An exposed β-strand poses a chemical problem: its backbone needs hydrogen-bond partners in the right register, while its side chains, some oily and some polar, need compatible neighbours. The target here, a BppU N-terminal domain-containing protein, presents several such strands to a 63-residue minibinder.

Target sequence: MSNFVFKRGDTFNLNLQLVDMDDALQYPANDVRRAIDLTGYTFTSQVKTLDGTAVATLTCAVLNQSTQKGWLNVKSEASTAAWPLGLCQMDIKAVVSGTTQHTETLTFQVIDGVTA

Starting binder: HHRRPIALLIAIPKSKDLSNYVDEDDMKIGELEFDEDSGLYYYLYFDEKSNNYILKIEFYMYN

Folding the sequences together gives this model.
């Protein structure tokens, strides 16, 4: 079962923060100093079905790092009404100073809402 | 094999129906939940300072 869900036809628009969980930082788990400064990062993101069929390319925008350190907006600029029902997956690809990294893959369930 | 331990905090405005983001039958506020489909641990809590629900997902970023 996937705990993360999304109703197709809705705006897919996530505000998310990347935080460093390295124990060597010796900060409490929710300490604001764990936020990762995203200055100089370039992000890309895609949604696919579990079998790899393309669903969407998401627009990633780094927010003002002076006021919202670690914050990233990830959204679909296109309609989501045709997204397939069932399990989809996404990750976020980060490029900084010539180094490329991917997050782990997030799985979420695309469902229908009650109202058409 | 370099891994960076990261958490992703997804902000869900209080004004939105939480069921639009999480399966309320499978996810309880304030409890660590294992998501079998992704293999990741999820933690949902309310942050009074931002007036948002926060879905926290702990994972690694790989190079």
């Amino acid at each position: 079962m996937s705990n993360f869900v999304f109703k197709r036809g809705d705006t897919f628009n996530l505000n998310l923060q990347l935080v460093d969980m390295d124990d060597a930082l010796q900060y409490p788990a929710n300490d604001v100093r764990r936020a990762i400064d995203l200055t100089g990062y370039t992000f890309t993101s895609q949604v696919k079905t579990l079998d790899g069929t393309a669903v969407a390319t998401l627009t990633c925008a780094v927010l003002n790092q002076s006021t919202q350190k670690g914050w990233l907006n990830v959204k679909s600029e296109a309609s989501t009404a045709a997204w397939p029902l069932g399990l989809c997956q996404m990750d976020i690809k980060a490029v900084v100073s010539g180094t490329t990294q991917h997050t782990e893959t997030l799985t979420f369930q695309v469902i229908d809402g009650v109202t058409a | 094999h370099h891994r960076r331990p990261i958490a992703l905090l997804i902000a869900i405005p209080k004004s939105k129906d939480l069921s639009n983001y999480v399966d309320e039958d499978d996810m309880k506020i304030g409890e660590l939940e294992f998501d079998e489909d992704s293999g990741l641990y999820y933690y949902l809590y309310f942050d009074e300072k931002s007036n948002n629900y926060i879905l926290k997902i702990e994972f690694y970023m790989y190079n």

All structures and effects below are computed, and none has been checked by experiment. Each round makes one or more swaps in the template, meaning the best binder so far.

## Round 1: N20K, M27L, K56E

In the binder's loops, Asn20 hydrogen-bonds to target Lys7 and Met27 rests on target Asn3, while strand 4's Lys56 meets target Met21. What happens when all three change?

Prediction: Computed binding holds level, and the template stays. Leu27 keeps its contact, but Lys20 and Glu56 only graze the target. The old contacts may be dispensable, or the swaps may offset one another.

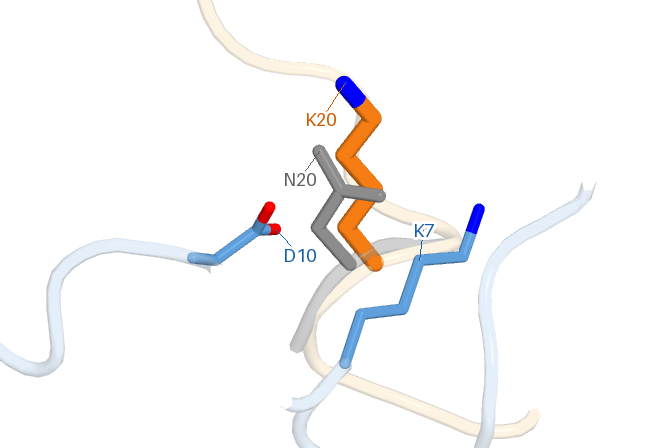
N20K near target Lys7 and Asp10, with the old side chain gray, the new one orange and target residues blue. Each close-up shows one of several predicted models, with close polar atoms joined by dashes; the text goes by what most predictions agree on, which may be fewer bonds.

## Round 2: A7W, Y21L, E33Y

Binder Ala7, in strand 1, pairs backbones with target Val19 and touches target Met21. Loop residue Tyr21 pairs with target Val5, and strand 2's Glu33 brushes target Asn3. How does this trio of swaps fare?

Prediction: Predicted affinity is about the same, so none is kept. Trp7 additionally reaches target Ala29, Leu21 loses the backbone bond, and Tyr33 finds no lasting partner. Gains and losses may cancel.

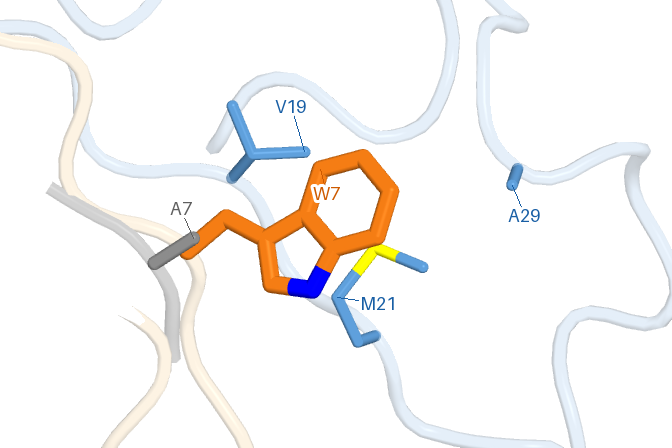
A7W beside target Val19, Met21 and Ala29.

## Round 3: N63Q

Binder Asn63 ends strand 4, skimming target Thr99, Thr100 and Gln101. Does a longer amide matter?

Prediction: Expected binding hardly moves, and the template stands. Gln63 only brushes target Gln101, so the extra length apparently adds little.

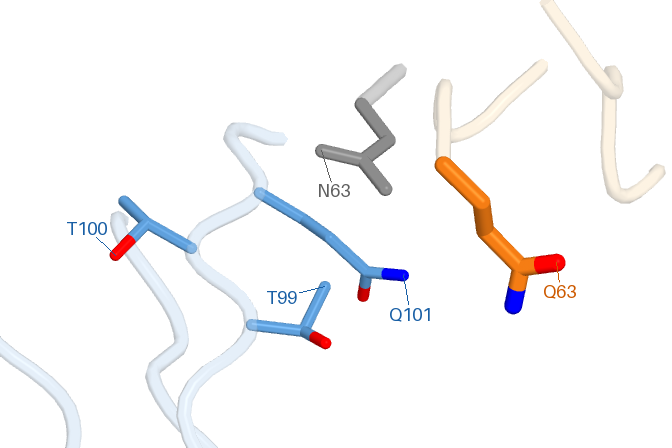
N63Q with target Thr99, Thr100 and Gln101.

## Round 4: E33Y

Binder Glu33 just reaches target Asn3 from strand 2. What does tyrosine do here on its own?

Prediction: The swap is expected to be neutral and is left behind. Binder Asn63 gains a hydrogen bond to target Gln101, but Tyr33 makes no consistent contact, suggesting a peripheral position.

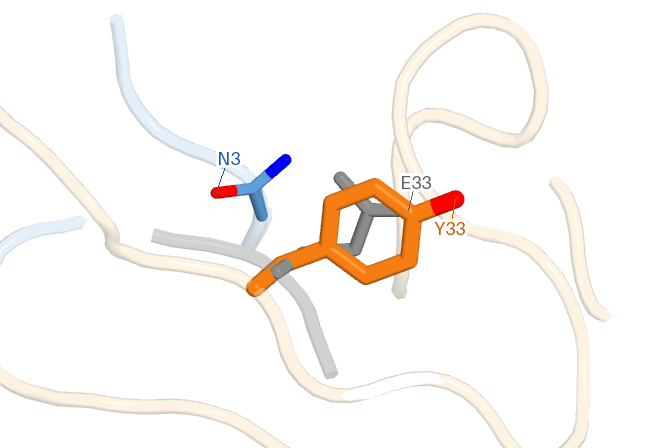
E33Y near target Asn3.

## Round 5: Y42M

Binder Tyr42, in strand 3, lies against target Asn3. What if flexible methionine replaces the ring?

Prediction: Predicted affinity increases, and Y42M enters the template. Met42 still meets target Asn3, now joined by binder Asp35. New hydrogen bonds link binder Asp37 to target Ser2 and binder Ser38 to the backbone of target Thr107. The slimmer side chain may let the neighbouring loop settle closer.

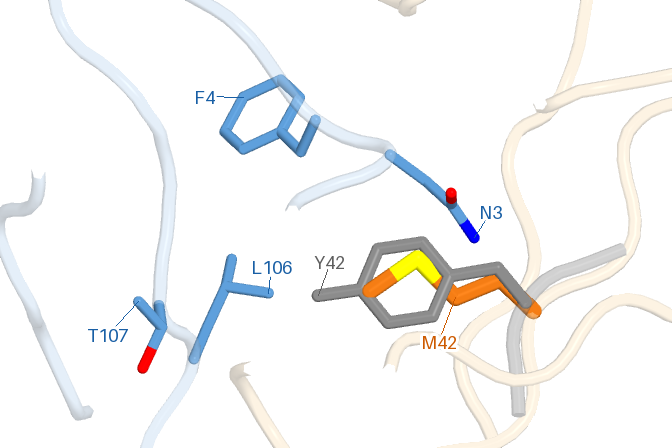
Y42M among target Asn3, Phe4, Leu106 and Thr107.

## Round 6: S38K

Ser38, in a binder loop, hydrogen-bonds to the backbone of target Thr107. How does lysine compare?

Prediction: Predicted binding is far weaker, so serine stays. The variant cannot be placed reliably, leaving its contacts unknown. A long, charged chain may not fit where a small hydroxyl does.

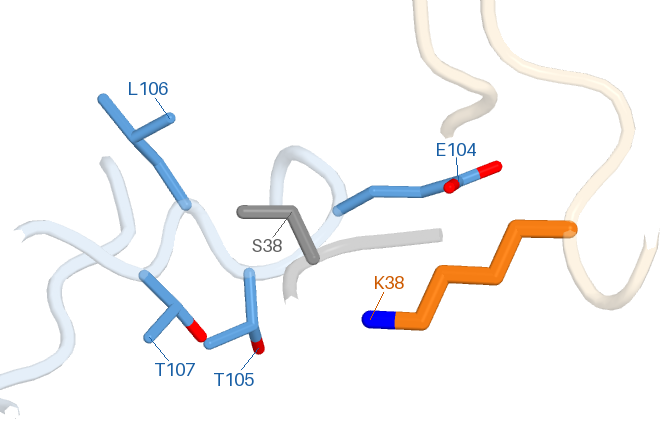
S38K overlaid on the template's pose, near target Thr105, Leu106 and Thr107.

## Round 7: L9V, D26F, Y62W

Binder Leu9, in strand 1, pairs with target Gln17 and leans on target Val19; loop residue Asp26 touches target Met1. Strand 4's Tyr62 pairs with target His102 and hydrogen-bonds to target Glu104. What follows from changing all three?

Prediction: Computed binding goes down, and the set is dropped. Val9 keeps its pairing but loses target Val19, Phe26 retains its contact, and Trp62 disengages. The losses at binder positions 9 and 62 are plausible causes, though neither is isolated.

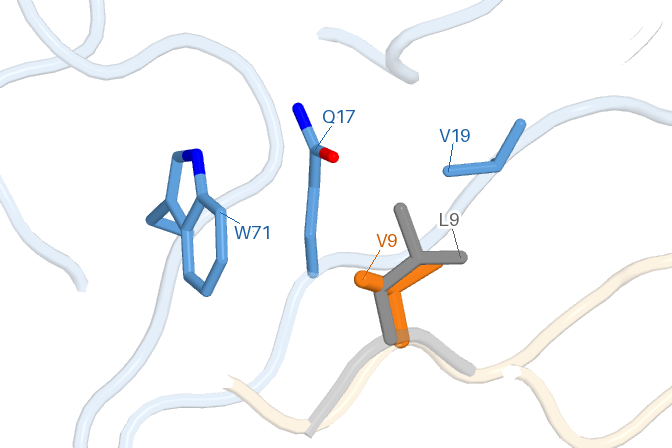
L9V with target Gln17, Val19 and Trp71.

## Round 8: K56V

From strand 4, binder Lys56 lies along target Met21. What does short, branched valine do there?

Prediction: It is expected to hurt, so lysine remains. Val56 has no steady hold on the target. Reach may matter, but Glu56 largely gave up the same contact in round 1's neutral combination, so the explanation is incomplete.

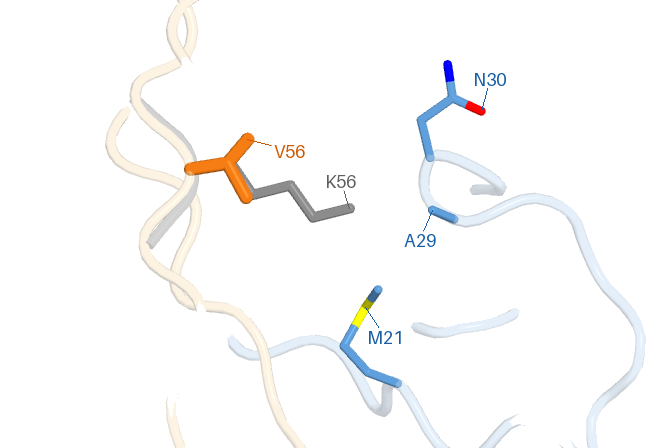
K56V near target Met21, Ala29 and Asn30.

## Round 9: N20F

The binder's loop residue Asn20 sits against target Lys7 and hydrogen-bonds to it. What if it becomes aromatic?

Prediction: The swap is predicted to destabilize the complex severely and is discarded. No dependable arrangement emerges. Lysine also lacked the hydrogen bond in round 1, so the ring's bulk or oiliness is the likelier problem.

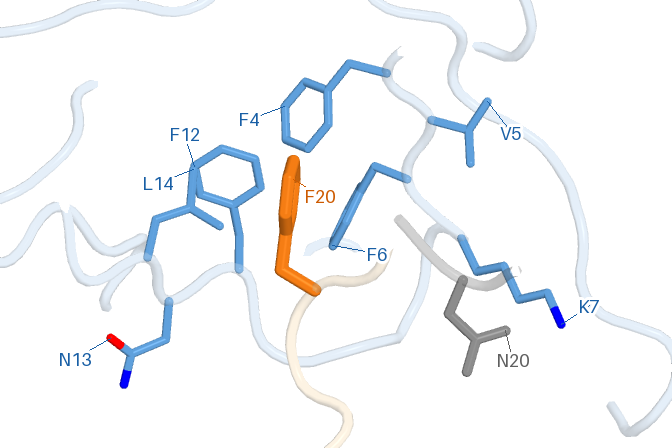
N20F superimposed on the template's pose, near target Val5, Phe6, Lys7 and Leu14.

## Round 10: D37L

Asp37, in a binder loop, hydrogen-bonds to target Met1 and Ser2 and nestles against target Leu87 and Thr107. How does similarly sized leucine fare?

Prediction: Predicted affinity decreases, and aspartate is retained. Leu37 still meets target Leu87 and Thr107, but the hydrogen bonds vanish. A polar group seems necessary to hold the target's N-terminus.

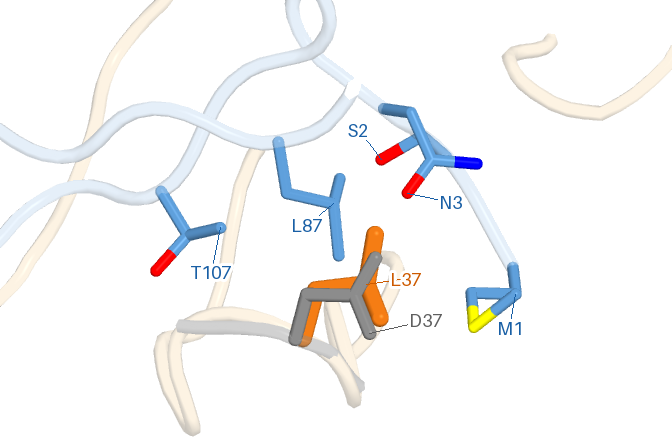
D37L among target Met1, Ser2, Leu87 and Thr107.

## Round 11: E36I

In the same loop, binder Glu36 bonds to target Met1, backbone to backbone. Does its side chain matter?

Prediction: Computed binding goes down sharply, leaving the template unchanged. The variant's placement is uncertain, so contacts offer no explanation. Branched isoleucine might disfavor the loop shape that presents this backbone.

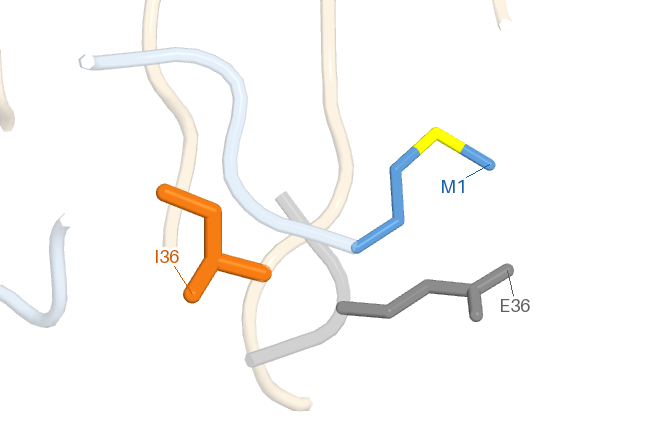
E36I laid onto the template's pose beside target Met1.

## Round 12: L9S, D37L, Y62L

Binder Leu9 (strand 1) touches target Val19, binder Asp37 (loop) bonds to target Met1 and Ser2, and binder Tyr62 (strand 4) bonds to target Glu104. What is the joint effect of replacing them?

Prediction: Predicted binding is weaker, and nothing carries forward. Ser9 and Leu62 keep their backbone pairing, but the contacts just named disappear. D37L is already expected to hurt alone, so the other swaps' share is unclear.

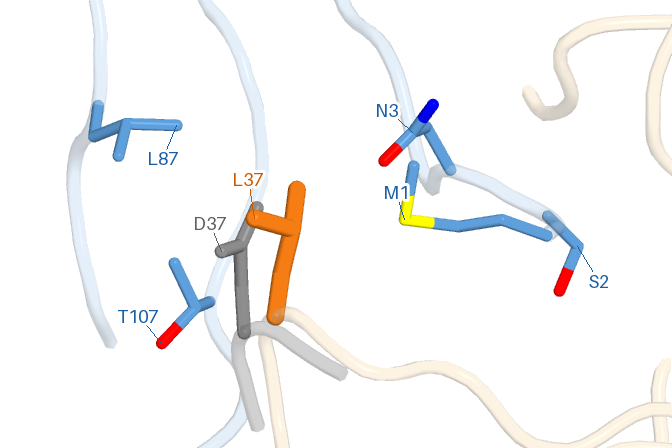
D37L with target Met1, Ser2, Asn3, Leu87 and Thr107.

## Round 13: M27L, S38Y, M61Y

The binder's loop residues Met27 and Ser38 contact target Asn3 and Thr107 respectively, while strand 4's Met61 rests on target Gln101. What do a leucine and two tyrosines bring?

Prediction: Predicted affinity decreases steeply, and the template stays. No trustworthy complex is modelled. Crowding at binder position 38 would agree with round 6, although the other swaps may contribute.

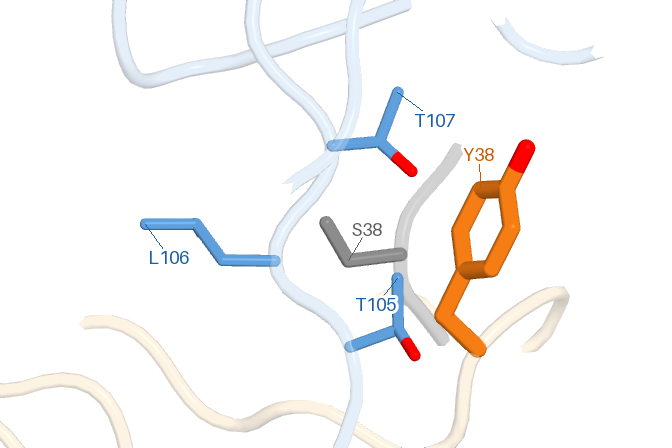
S38Y overlaid on the template's pose, by target Thr105, Leu106 and Thr107.

## Round 14: Y21S

Tyr21, in a binder loop, pairs its backbone with target Val5. What happens with serine, which offers a hydroxyl without the ring?

Prediction: This swap is expected to hurt badly and is not adopted. The binder finds no well-defined position. Since leucine was tolerated in round 2's combination, hydrophobic bulk may be what supports this loop.

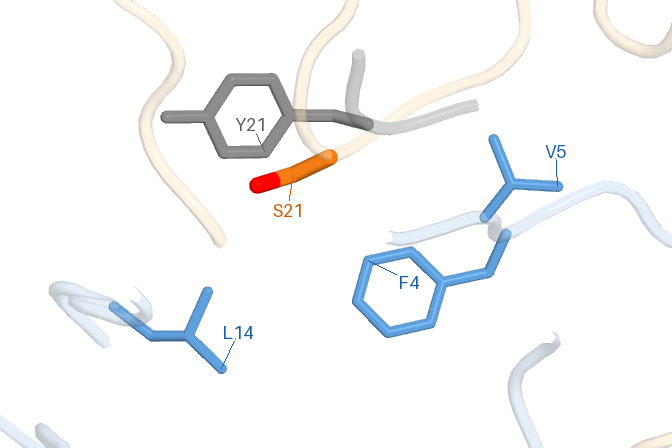
Y21S placed on the template's pose, near target Phe4, Val5 and Leu14.

## Round 15: I10K, A11I, M61Y

In binder strand 1, Ile10 lightly touches target Phe4, Leu14, Asn15 and Leu16, while Ala11 pairs with target Asn15 and meets target Trp71. Strand 4's Met61 contacts target Gln101. How do these swaps combine?

Prediction: Modelled binding is much weaker, with no reliable placement, and all three are dropped. Lysine's charge among oily residues is one suspect, but Ile11 could crowd target Trp71, and M61Y remains untested alone.

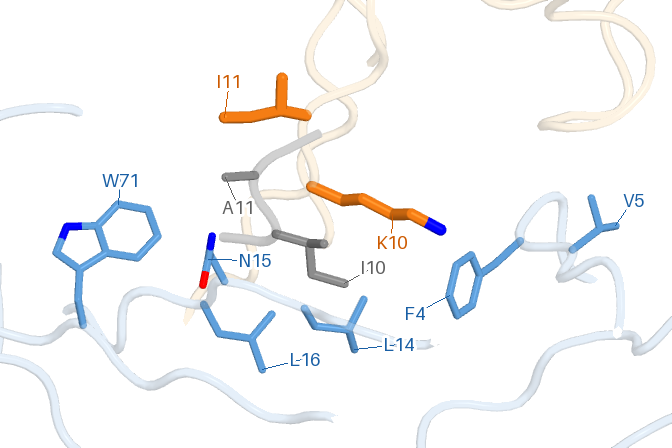
I10K and A11I on the template's pose, near target Phe4, Leu14, Asn15 and Trp71.

## Round 16: D26K, N51D, E58Y

The binder's loop residue Asp26 touches target Met1, whereas strand 4's Asn51 and Glu58 have no regular target partner. What comes of changing their charges?

Prediction: The set is predicted to stabilize the complex, and all three join the template. Lys26 still touches target Met1, Asp51 stays clear, and Tyr58 grazes target Met21 and Glu104. These contacts do not explain the gain, and no single swap can be credited.

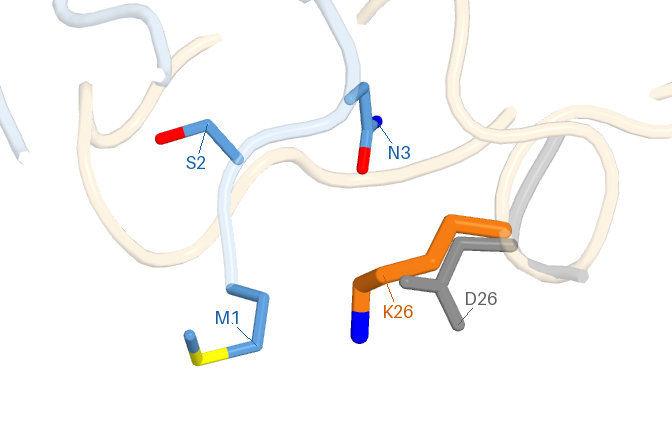
D26K beside target Met1, Ser2 and Asn3.

## Round 17: L9Y

Binder Leu9 pairs with target Gln17 and presses on target Val19 from strand 1. How does a larger side chain with a hydroxyl compare?

Prediction: Computed binding goes down, so leucine stays. Tyr9 keeps those contacts and adds a hydrogen bond to target Asn30, but binder Lys56 loses its packing with target Met21, as does binder Asp37 with target Met1. Accommodating the ring may cost more than new bonding repays.

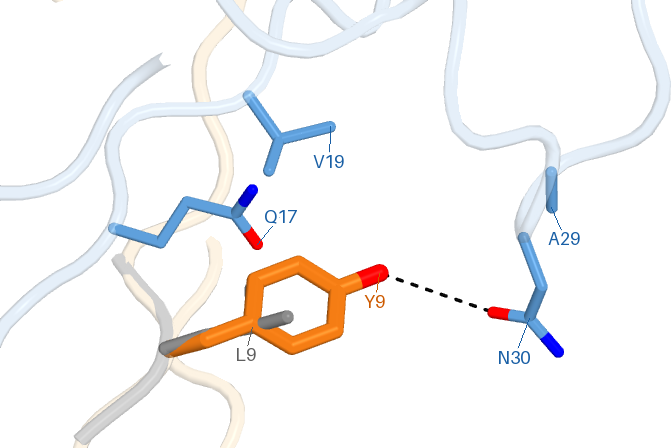
L9Y among target Gln17, Val19, Ala29 and Asn30.

## Round 18: D35Y

Binder Asp35, in strand 2, lies against target Asn3 and hydrogen-bonds to its backbone. What does tyrosine change?

Prediction: Predicted binding is far weaker, and the swap is rejected. Tyr35 still touches target Asn3 but loses the bond, and binder Asp37 stops bonding to target Ser2. The ring probably disrupts a shared polar network.

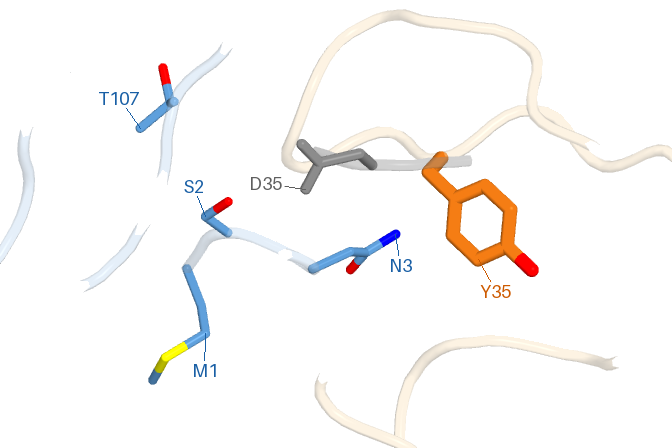
D35Y near target Met1, Ser2, Asn3 and Thr107.

## Round 19: F59M

Binder Phe59, in strand 4, rests on target Thr103 and Glu104. What if methionine takes its place?

Prediction: Predicted affinity increases greatly, and F59M is kept. Met59 touches the same residues, while binder Leu8 loses contact with target Leu16, so the contacts leave the gain unexplained. A flexible chain may follow this surface better than a rigid ring.

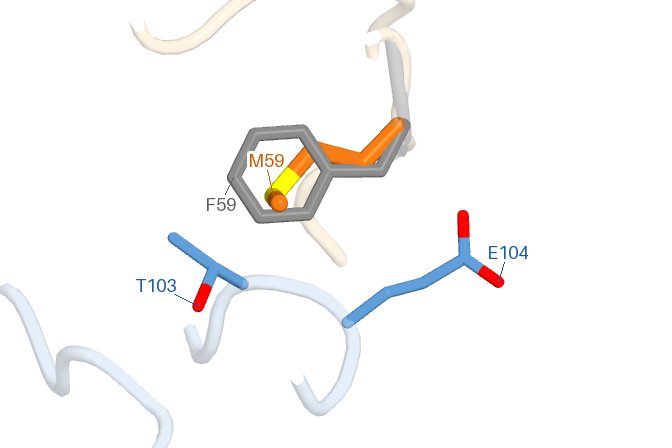
F59M against target Thr103 and Glu104.

## What this target wants

The best design combines D26K, Y42M, N51D, E58Y and F59M, and its predicted binding is far stronger than the starting binder's.

Final binder: HHRRPIALLIAIPKSKDLSNYVDEDKMKIGELEFDEDSGLYMYLYFDEKSDNYILKIYMYMYN

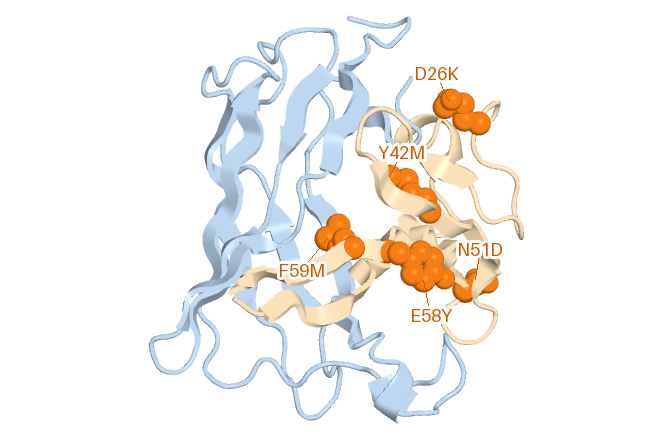
The final complex, with the target pale blue, the binder pale orange and side chains that differ from the start as orange spheres.

The predictions favor an interface built on backbone pairing. In the confidently modelled final complex, binder Pro5, Ala7, Leu9 and Ala11 follow the target from Met21 to Asn15. Binder Tyr21 and Asp23 pair with target Val5 and Asn3, and binder Tyr60 and Tyr62 with target Glu104 and His102.

On that frame, they favor methionine over the original rings at binder positions 42 and 59, leucine at 9, hydrophobic bulk at 21, and lysine over valine at 56. Small polar side chains suit binder positions 35, 37 and 38, which hydrogen-bond to target Asn3, Ser2 and Thr107. The swaps at 26, 51 and 58 are supported only as a group.

The predictions argue against bulky or oily replacements across binder positions 35 to 38, phenylalanine at 20, serine at 21 and, less certainly, a charge at 10.